# Designing a minibinder for a Streptomyces L,D-transpeptidase

The surface this binder covers is built mostly from loops, which mix aromatic and aliphatic side chains with charged groups and exposed backbone. It belongs to an L,D-transpeptidase family protein from Streptomyces. All structures and outcomes described here are predicted by a model, and none is measured.

Target sequence: MWRQVPADTRQVVAVYGDDRDSPDGVVVLYEKQGETWKRTGSWPAHNGKLGWTTDHQMDDERSPVGVFTLTDAGGVLADPGSRLKYRQDDHAFASTIYWDEAHEHDFDYVIAIDYNRIKGTPPYDWSRPLGVEKGGGIWLHLDHGDGTSGCVTVPESGMRSLLRTLDPARHPVVVMGDKDRLKR

Starting binder, 69 residues: MIKLLGIRPIGPYIEVELEVNGNYVKILVKYDEKRGKVTFLDVIEKDPVALPQDVIHVIKKFVERVLSQ

Predicted starting complex, target first:
Amino acid sequence: MWRQVPADTRQVVAVYGDDRDSPDGVVVLYEKQGETWKRTGSWPAHNGKLGWTTDHQMDDERSPVGVFTLTDAGGVLADPGSRLKYRQDDHAFASTIYWDEAHEHDFDYVIAIDYNRIKGTPPYDWSRPLGVEKGGGIWLHLDHGDGTSGCVTVPESGMRSLLRTLDPARHPVVVMGDKDRLKR
Amino acid sequence: MIKLLGIRPIGPYIEVELEVNGNYVKILVKYDEKRGKVTFLDVIEKDPVALPQDVIHVIKKFVERVLSQ
Repeated sequence: MWRQVPADTRQVVAVYGDDRDSPDGVVVLYEKQGETWKRTGSWPAHNGKLGWTTDHQMDDERSPVGVFTLTDAGGVLADPGSRLKYRQDDHAFASTIYWDEAHEHDFDYVIAIDYNRIKGTPPYDWSRPLGVEKGGGIWLHLDHGDGTSGCVTVPESGMRSLLRTLDPARHPVVVMGDKDRLKR
Repeated sequence: MIKLLGIRPIGPYIEVELEVNGNYVKILVKYDEKRGKVTFLDVIEKDPVALPQDVIHVIKKFVERVLSQ
């Protein structure tokens, strides 16, 4: 998987799923210093509640394995100092559709993962270049305590750190999958 | 909060108009009556509202309940 990271990328968000069918994992931020990758952050994470897939489909409850660019952010809350393009919108990102307090803050901060979407659009853009059957709307967002329908979650401190650190000039990507697939 | 605004058949699809957290969303679905399942869902018009897969799942379940009645 790391061989798929672009040569000009200097920031990698690595999502290590515990195994193929696990909703649990860890997110690690790597930043390139000279020719060496340094770990500069680490957070507990959740992914799709049924785990990981190399052929993501709408409503399969798995997170897509791959390397994707990180270009656009947003959320309910005011811009926390994001270097990514940040679109604050407390109506567009409202999470009250879940109707419980466990999900109340899910979309306070969001980073779109560029799977099956048009780069440079707001995270809420619905365009699906590979077709709607391949799903989409796969984001990094705040954790709610268990697995997702496909997004990747970290604590609020993780989302704030990522937003303040990821820099378009450093060409950030996410490398995501279960540990076994990521070794390959 | 999801509120049903309208339903109409349109060829092999059902067009469903919704209000999602105060935002307008229009979708096309296919419904398998035998299974009680929505087997296709596309958003064809919406206000600027976030619809990640987690939210789409909730909408899908809501529509399945509406169509099963």

Each round makes one or more mutations in the best binder so far, called the reference. A variant replaces the reference only if it fares better.

## The helix and the loop before it

Problem 1. What does V58->F, in the binder's helix, do?

Solution. Computed binding stays about level, and the start remains the reference. Neither design is placed reliably on the target, so contacts cannot explain the result.

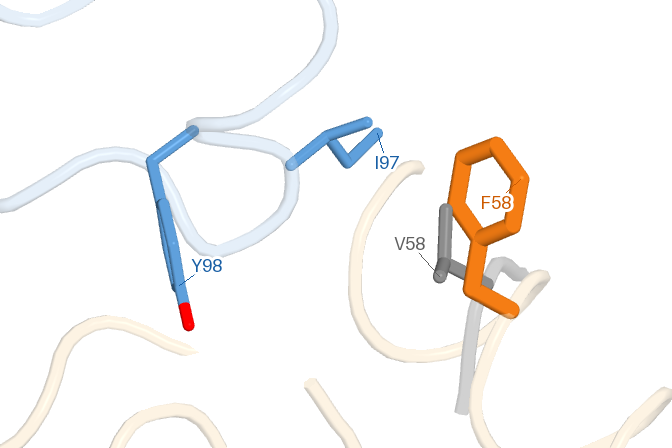
V58->F beside target I97 and Y98, with the old side chain gray, the new one orange and target residues blue. Only one of the repeated predictions is pictured each time, with dashes for its possible hydrogen bonds; some don't hold up in repeat predictions, and the text doesn't count them.

Problem 2. How does the loop mutation L51->A fare?

Solution. Computed binding goes down. Alanine offers less hydrophobic surface, but neither design has a trustworthy pose in which to trace the effect.

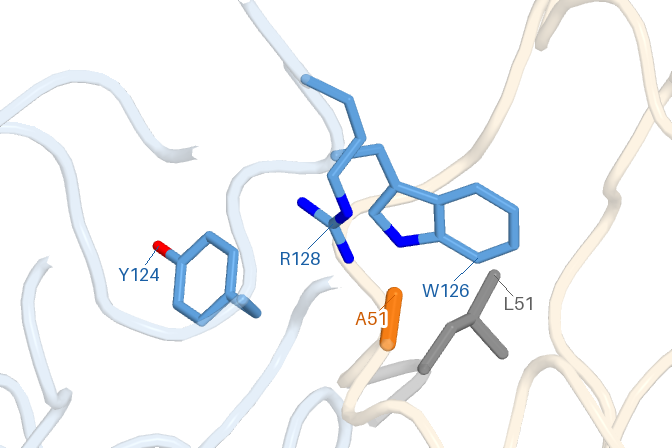
L51->A with target Y124, W126 and R128.

Problem 3. What follows from I2->V in the first strand with K60->R in the helix?

Solution. The calculation has no real preference, and the reference stands. Both mutations are conservative, and the binder's placement remains uncertain.

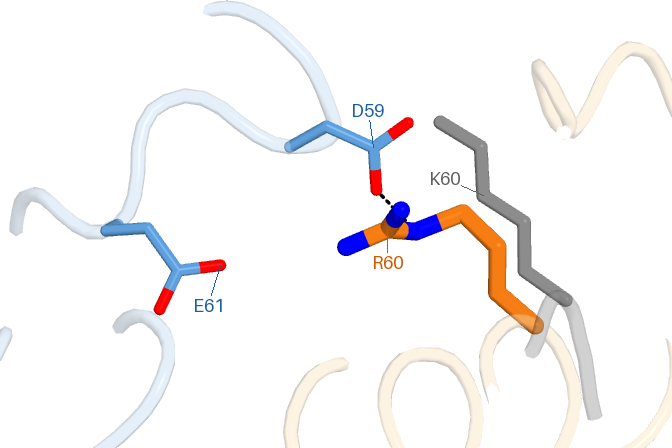
K60->R near target D59 and E61.

Problem 4. What about N21->L in a loop with D42->V in the fourth strand?

Solution. The pair is disfavored by the calculation. Two polar side chains become hydrophobic, but there are no dependable contacts to interpret, and neither mutation is tested alone.

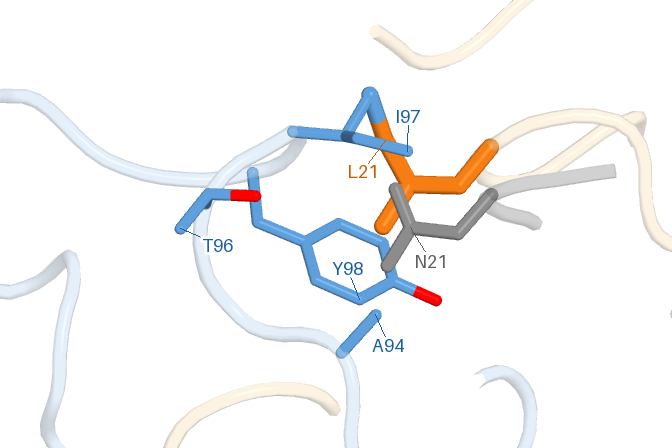
N21->L with target A94, T96, I97 and Y98.

Problem 5. What does P48->N do in the loop before the helix?

Solution. The modelled interface improves, and this variant becomes the reference. The binder now takes a well-defined position, with its N48 against target Y124. Removing proline's backbone restriction may help the loop fit.

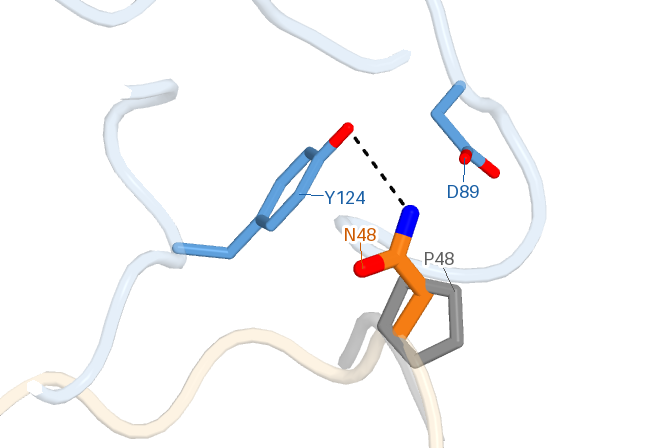
P48->N beside target D89 and Y124.

Problem 6. How does L51->P, in the same loop, fare?

Solution. Computed binding goes down sharply. Binder L51 rests against target W126, whereas the proline variant has no reliable placement. Proline probably gives up that hydrophobic contact and may also distort the loop.

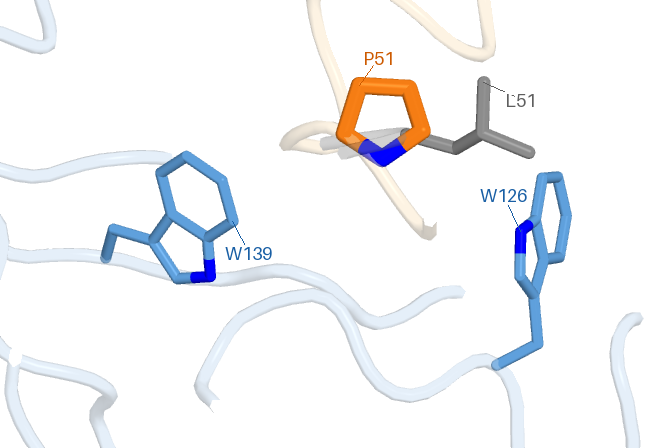
L51->P with target W126 and W139.

## The fourth strand and its neighbors

Problem 7. What happens with F40->Y in the fourth strand and N48->K in the loop?

Solution. The design is more likely to bind, by the model, and both mutations carry forward. Binder K48 keeps the contact with target Y124 and adds a salt bridge to target D89. Binder F40 lies against target M58, W126 and V132, while Y40 meets target V132 and E133.

Elsewhere, binder N21 gains contact with target I97, binder L41 meets target M58, and binder Q53 forms a backbone-to-backbone hydrogen bond with target G137. Binder D54 loses a hydrogen bond to target S149. The new charge pair plausibly helps, but the two mutations cannot be separated here.

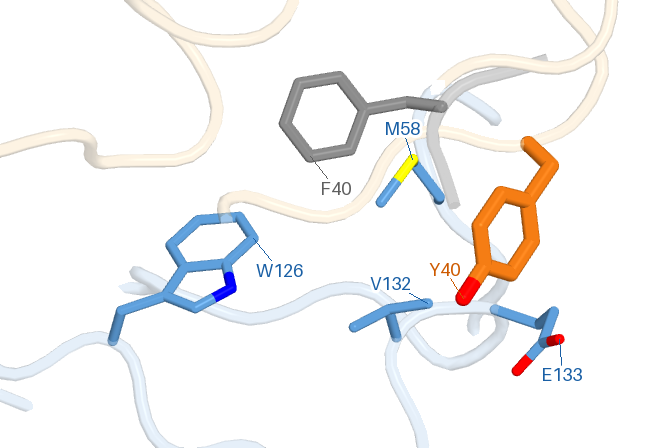
F40->Y among target M58, W126, V132 and E133.

Problem 8. What is the effect of K46->H in the fourth strand?

Solution. The modelled interface deteriorates. Binder K46 donates a hydrogen bond to the backbone of target Y124, while histidine only grazes target W126. The shorter side chain probably cannot reach the same partner.

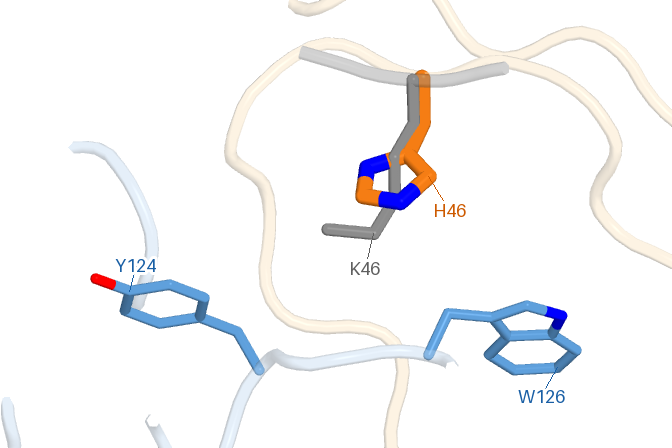
K46->H near target Y124 and W126.

Problem 9. How does the reversion Y40->F fare alongside V55->Q in the helix?

Solution. Computed binding goes down. Binder F40 regains target M58 and W126 but leaves target E133. At binder position 55, hydrophobic contact with target I97 and F107 gives way to hydrogen bonds with target T96. Binder N21, L41 and D42 also lose their packing against the target. The new hydrogen bonds may not repay the lost packing, though either mutation could be responsible.

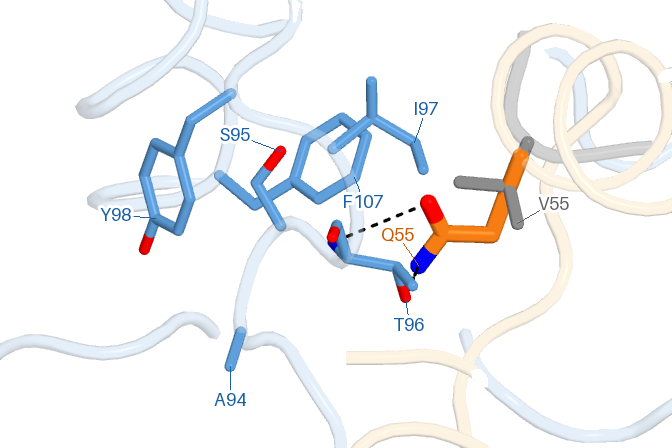
V55->Q with target T96, I97, Y98 and F107.

## The contact loop and the start of the helix

Problem 10. What does the loop mutation L51->E do?

Solution. The variant is far less likely to bind, by the model. The leucine contact with target W126 disappears, along with any dependable pose. A carboxylate is costly to remove from water and probably suits this aromatic patch poorly.

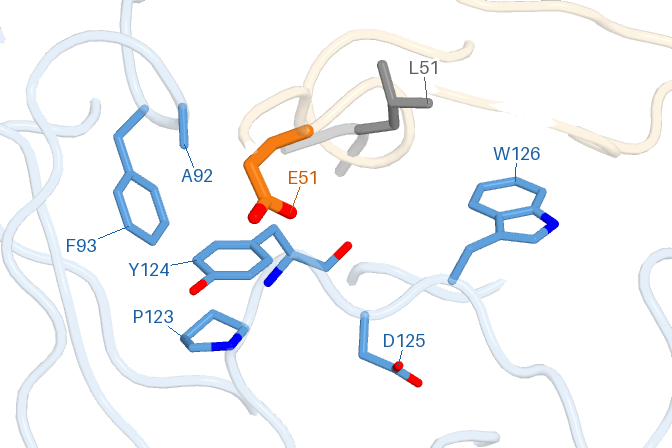
L51->E, laid onto the reference's pose, with target F93, Y124, D125 and W126.

Problem 11. What does Q53->E do at the start of the helix?

Solution. Computed binding goes up, giving a new reference. Binder E53 retains the hydrogen bonds with the backbone of target G136 and G137, and the contact with target I138. It leaves target S149 and adds hydrogen bonds to target H56 and the backbone of target D59. Glutamate accepts hydrogen bonds through both side-chain oxygens, which likely suits these donors.

Nearby, binder I56 and H57 settle against target M58 and D59, respectively, while binder L41 loses its packing against target M58.

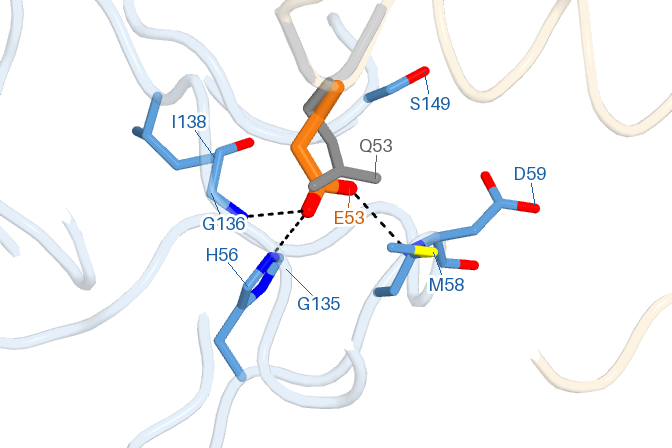
Q53->E among target H56, D59, G136, I138 and S149.

Problem 12. What comes of Y40->L in the fourth strand with the reversion E53->Q?

Solution. The calculation disfavors the pair. Binder L40 touches target M58, W126 and V132, as phenylalanine does. Binder Q53 still bonds to target H56, but trades the backbone of target D59 for that of target S149. Three binder contacts also go: D42 with target V132, V43 with target W126, and H57 with target D59. The result fits a preference for glutamate, although position 40 may contribute.

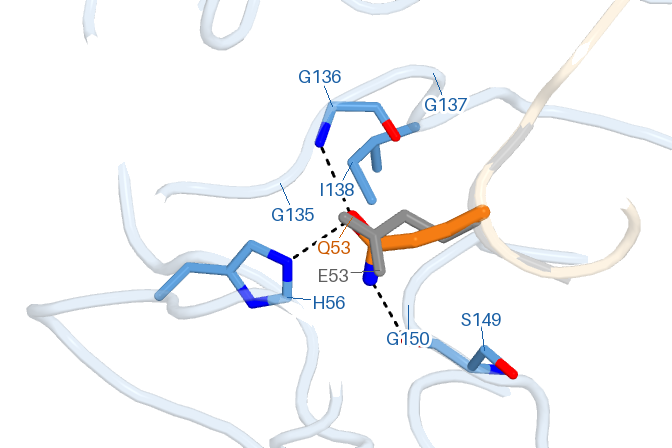
E53->Q with target H56, G136, G137, I138 and S149.

## The sheet and the surrounding contacts

Problem 13. How do V20->W in the second strand and K46->I in the fourth fare together?

Solution. The modelled interface deteriorates greatly. Binder position 20 stays marginal, brushing target I97 before and target T96 after. Binder I46 cannot make lysine's hydrogen bond to the backbone of target Y124 and finds no lasting partner. That loss echoes round 8, but the bulky tryptophan may also disturb the binder's fold.

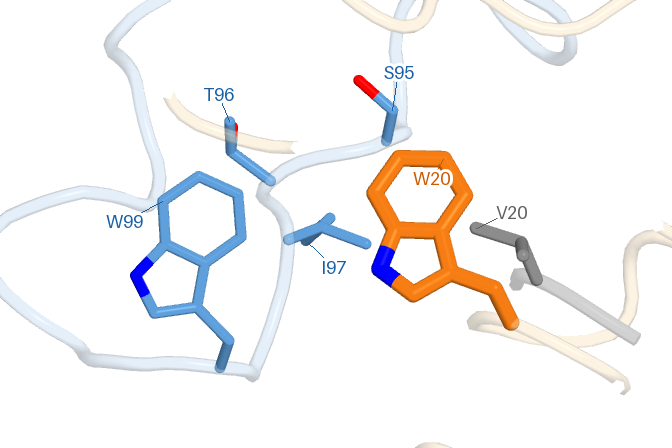
V20->W near target S95, T96, I97 and W99.

Problem 14. What about L41->V in the fourth strand with L51->V in the loop?

Solution. This design is less likely to bind, by the model. Binder V41 makes firmer contact with target M58, and binder V51 still meets target W126. However, binder E53 loses its bond to the backbone of target D59, and binder I56 and H57 lose their packing against target M58 and D59. The shorter side chains may shift how the helix sits.

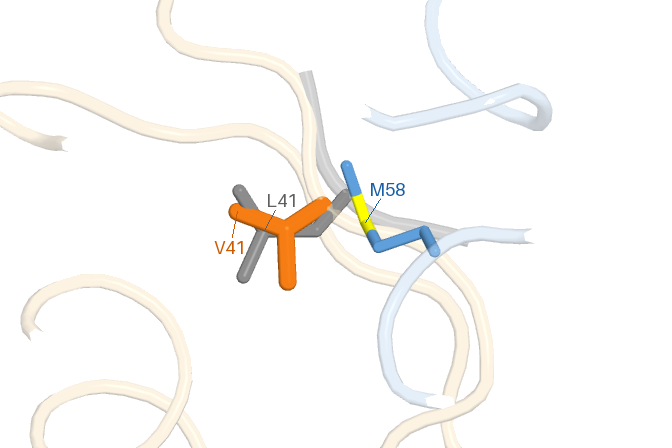
L41->V beside target M58.

Problem 15. What follows from V20->G in the second strand and D54->A in the helix?

Solution. Computed binding is essentially unchanged, so neither is kept. Binder G20 skims target Y98 instead of I97. Binder D54 touches target T148 and S149 and bonds to the latter's backbone, whereas alanine meets target W99. The old contacts may be dispensable, or the changes may offset each other.

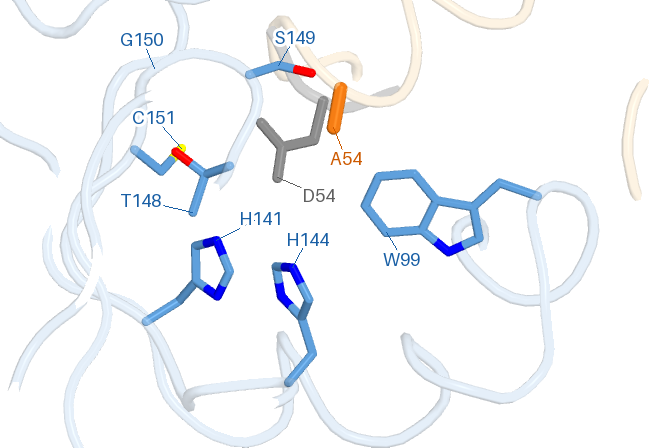
D54->A with target W99, H141, T148 and S149.

Problem 16. What do N23->L and I27->L, both in the third strand, do?

Solution. The pair is favored by the calculation and enters the reference. Binder L23 lightly touches target H91, as asparagine does, and also target A92. Binder position 27 has no persistent target contact in either form. These contacts do not explain the gain, which might arise within the binder's own fold.

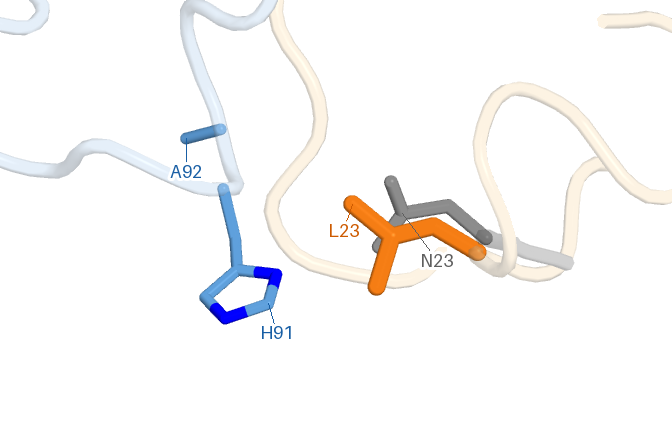
N23->L near target H91 and A92.

Problem 17. How does L4->V in the first strand fare?

Solution. The modelled interface holds steady, and the reference keeps L4. Neither side chain engages the target consistently, which fits the neutral result.

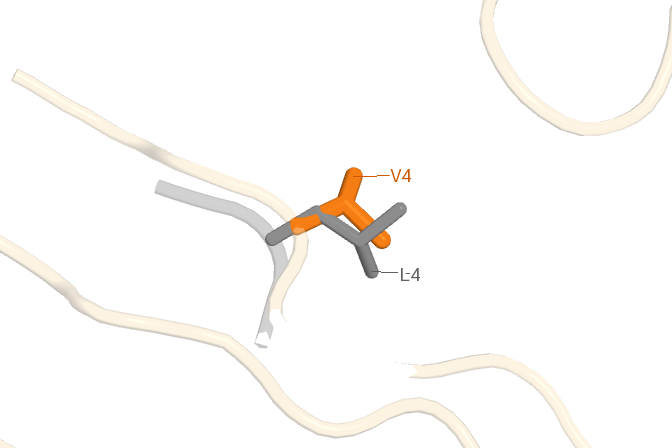
L4->V, with no target residue close enough to draw.

Problem 18. What is the effect of K48->P in the loop before the helix?

Solution. Computed binding goes down, so lysine stays. Proline still contacts target Y124, but the salt bridge to target D89 is gone, and binder I56 loses contact with target M58. This single mutation supports a role for the charge pair, although loop stiffness may matter too.

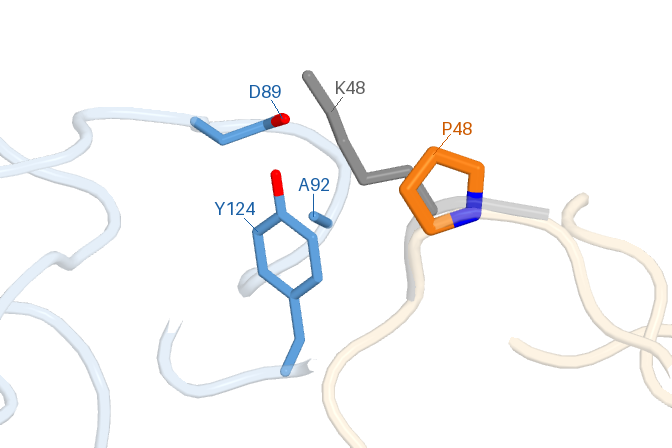
K48->P with target D89, A92 and Y124.

## The whole interface

The best design comes from round 16. It carries N23->L, I27->L, F40->Y, P48->K and Q53->E relative to the start. It is far more likely to bind than the start, by the model, and its interface is predicted with confidence.

Final binder: MIKLLGIRPIGPYIEVELEVNGLYVKLLVKYDEKRGKVTYLDVIEKDKVALPEDVIHVIKKFVERVLSQ

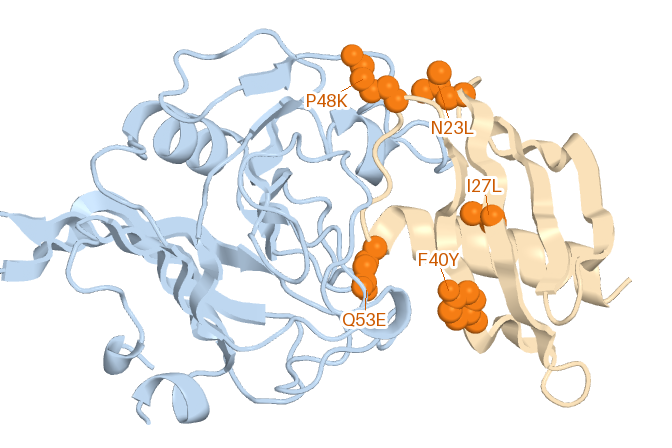
The final complex, with the target pale blue, the binder pale orange and side chains that differ from the start as orange spheres.

The predictions favor a binder loop that fits the target's aromatic patch. Leucine at binder position 51 meets target W126, while binder A50 and P52, never varied, contact target F93, F107, Y124 and W139 between them. Hydrophobic helix residues extend this surface, with binder V55 against target I97 and F107, and binder I56 against target M58 and W126.

Around that patch, the predictions favor polar side chains with specific partners: binder K48 for target D89, binder K46 for the backbone of target Y124, and binder E53 for target H56 and nearby backbone groups. Binder Y40, L23 and L27 are supported only in combination with other mutations.

The calculations argue against alanine, proline or glutamate at binder position 51, proline at 48, and side chains that give up the hydrogen bond at 46. Glutamine at 55 and valine at 51 also merit caution, although each is disfavored only as part of a pair.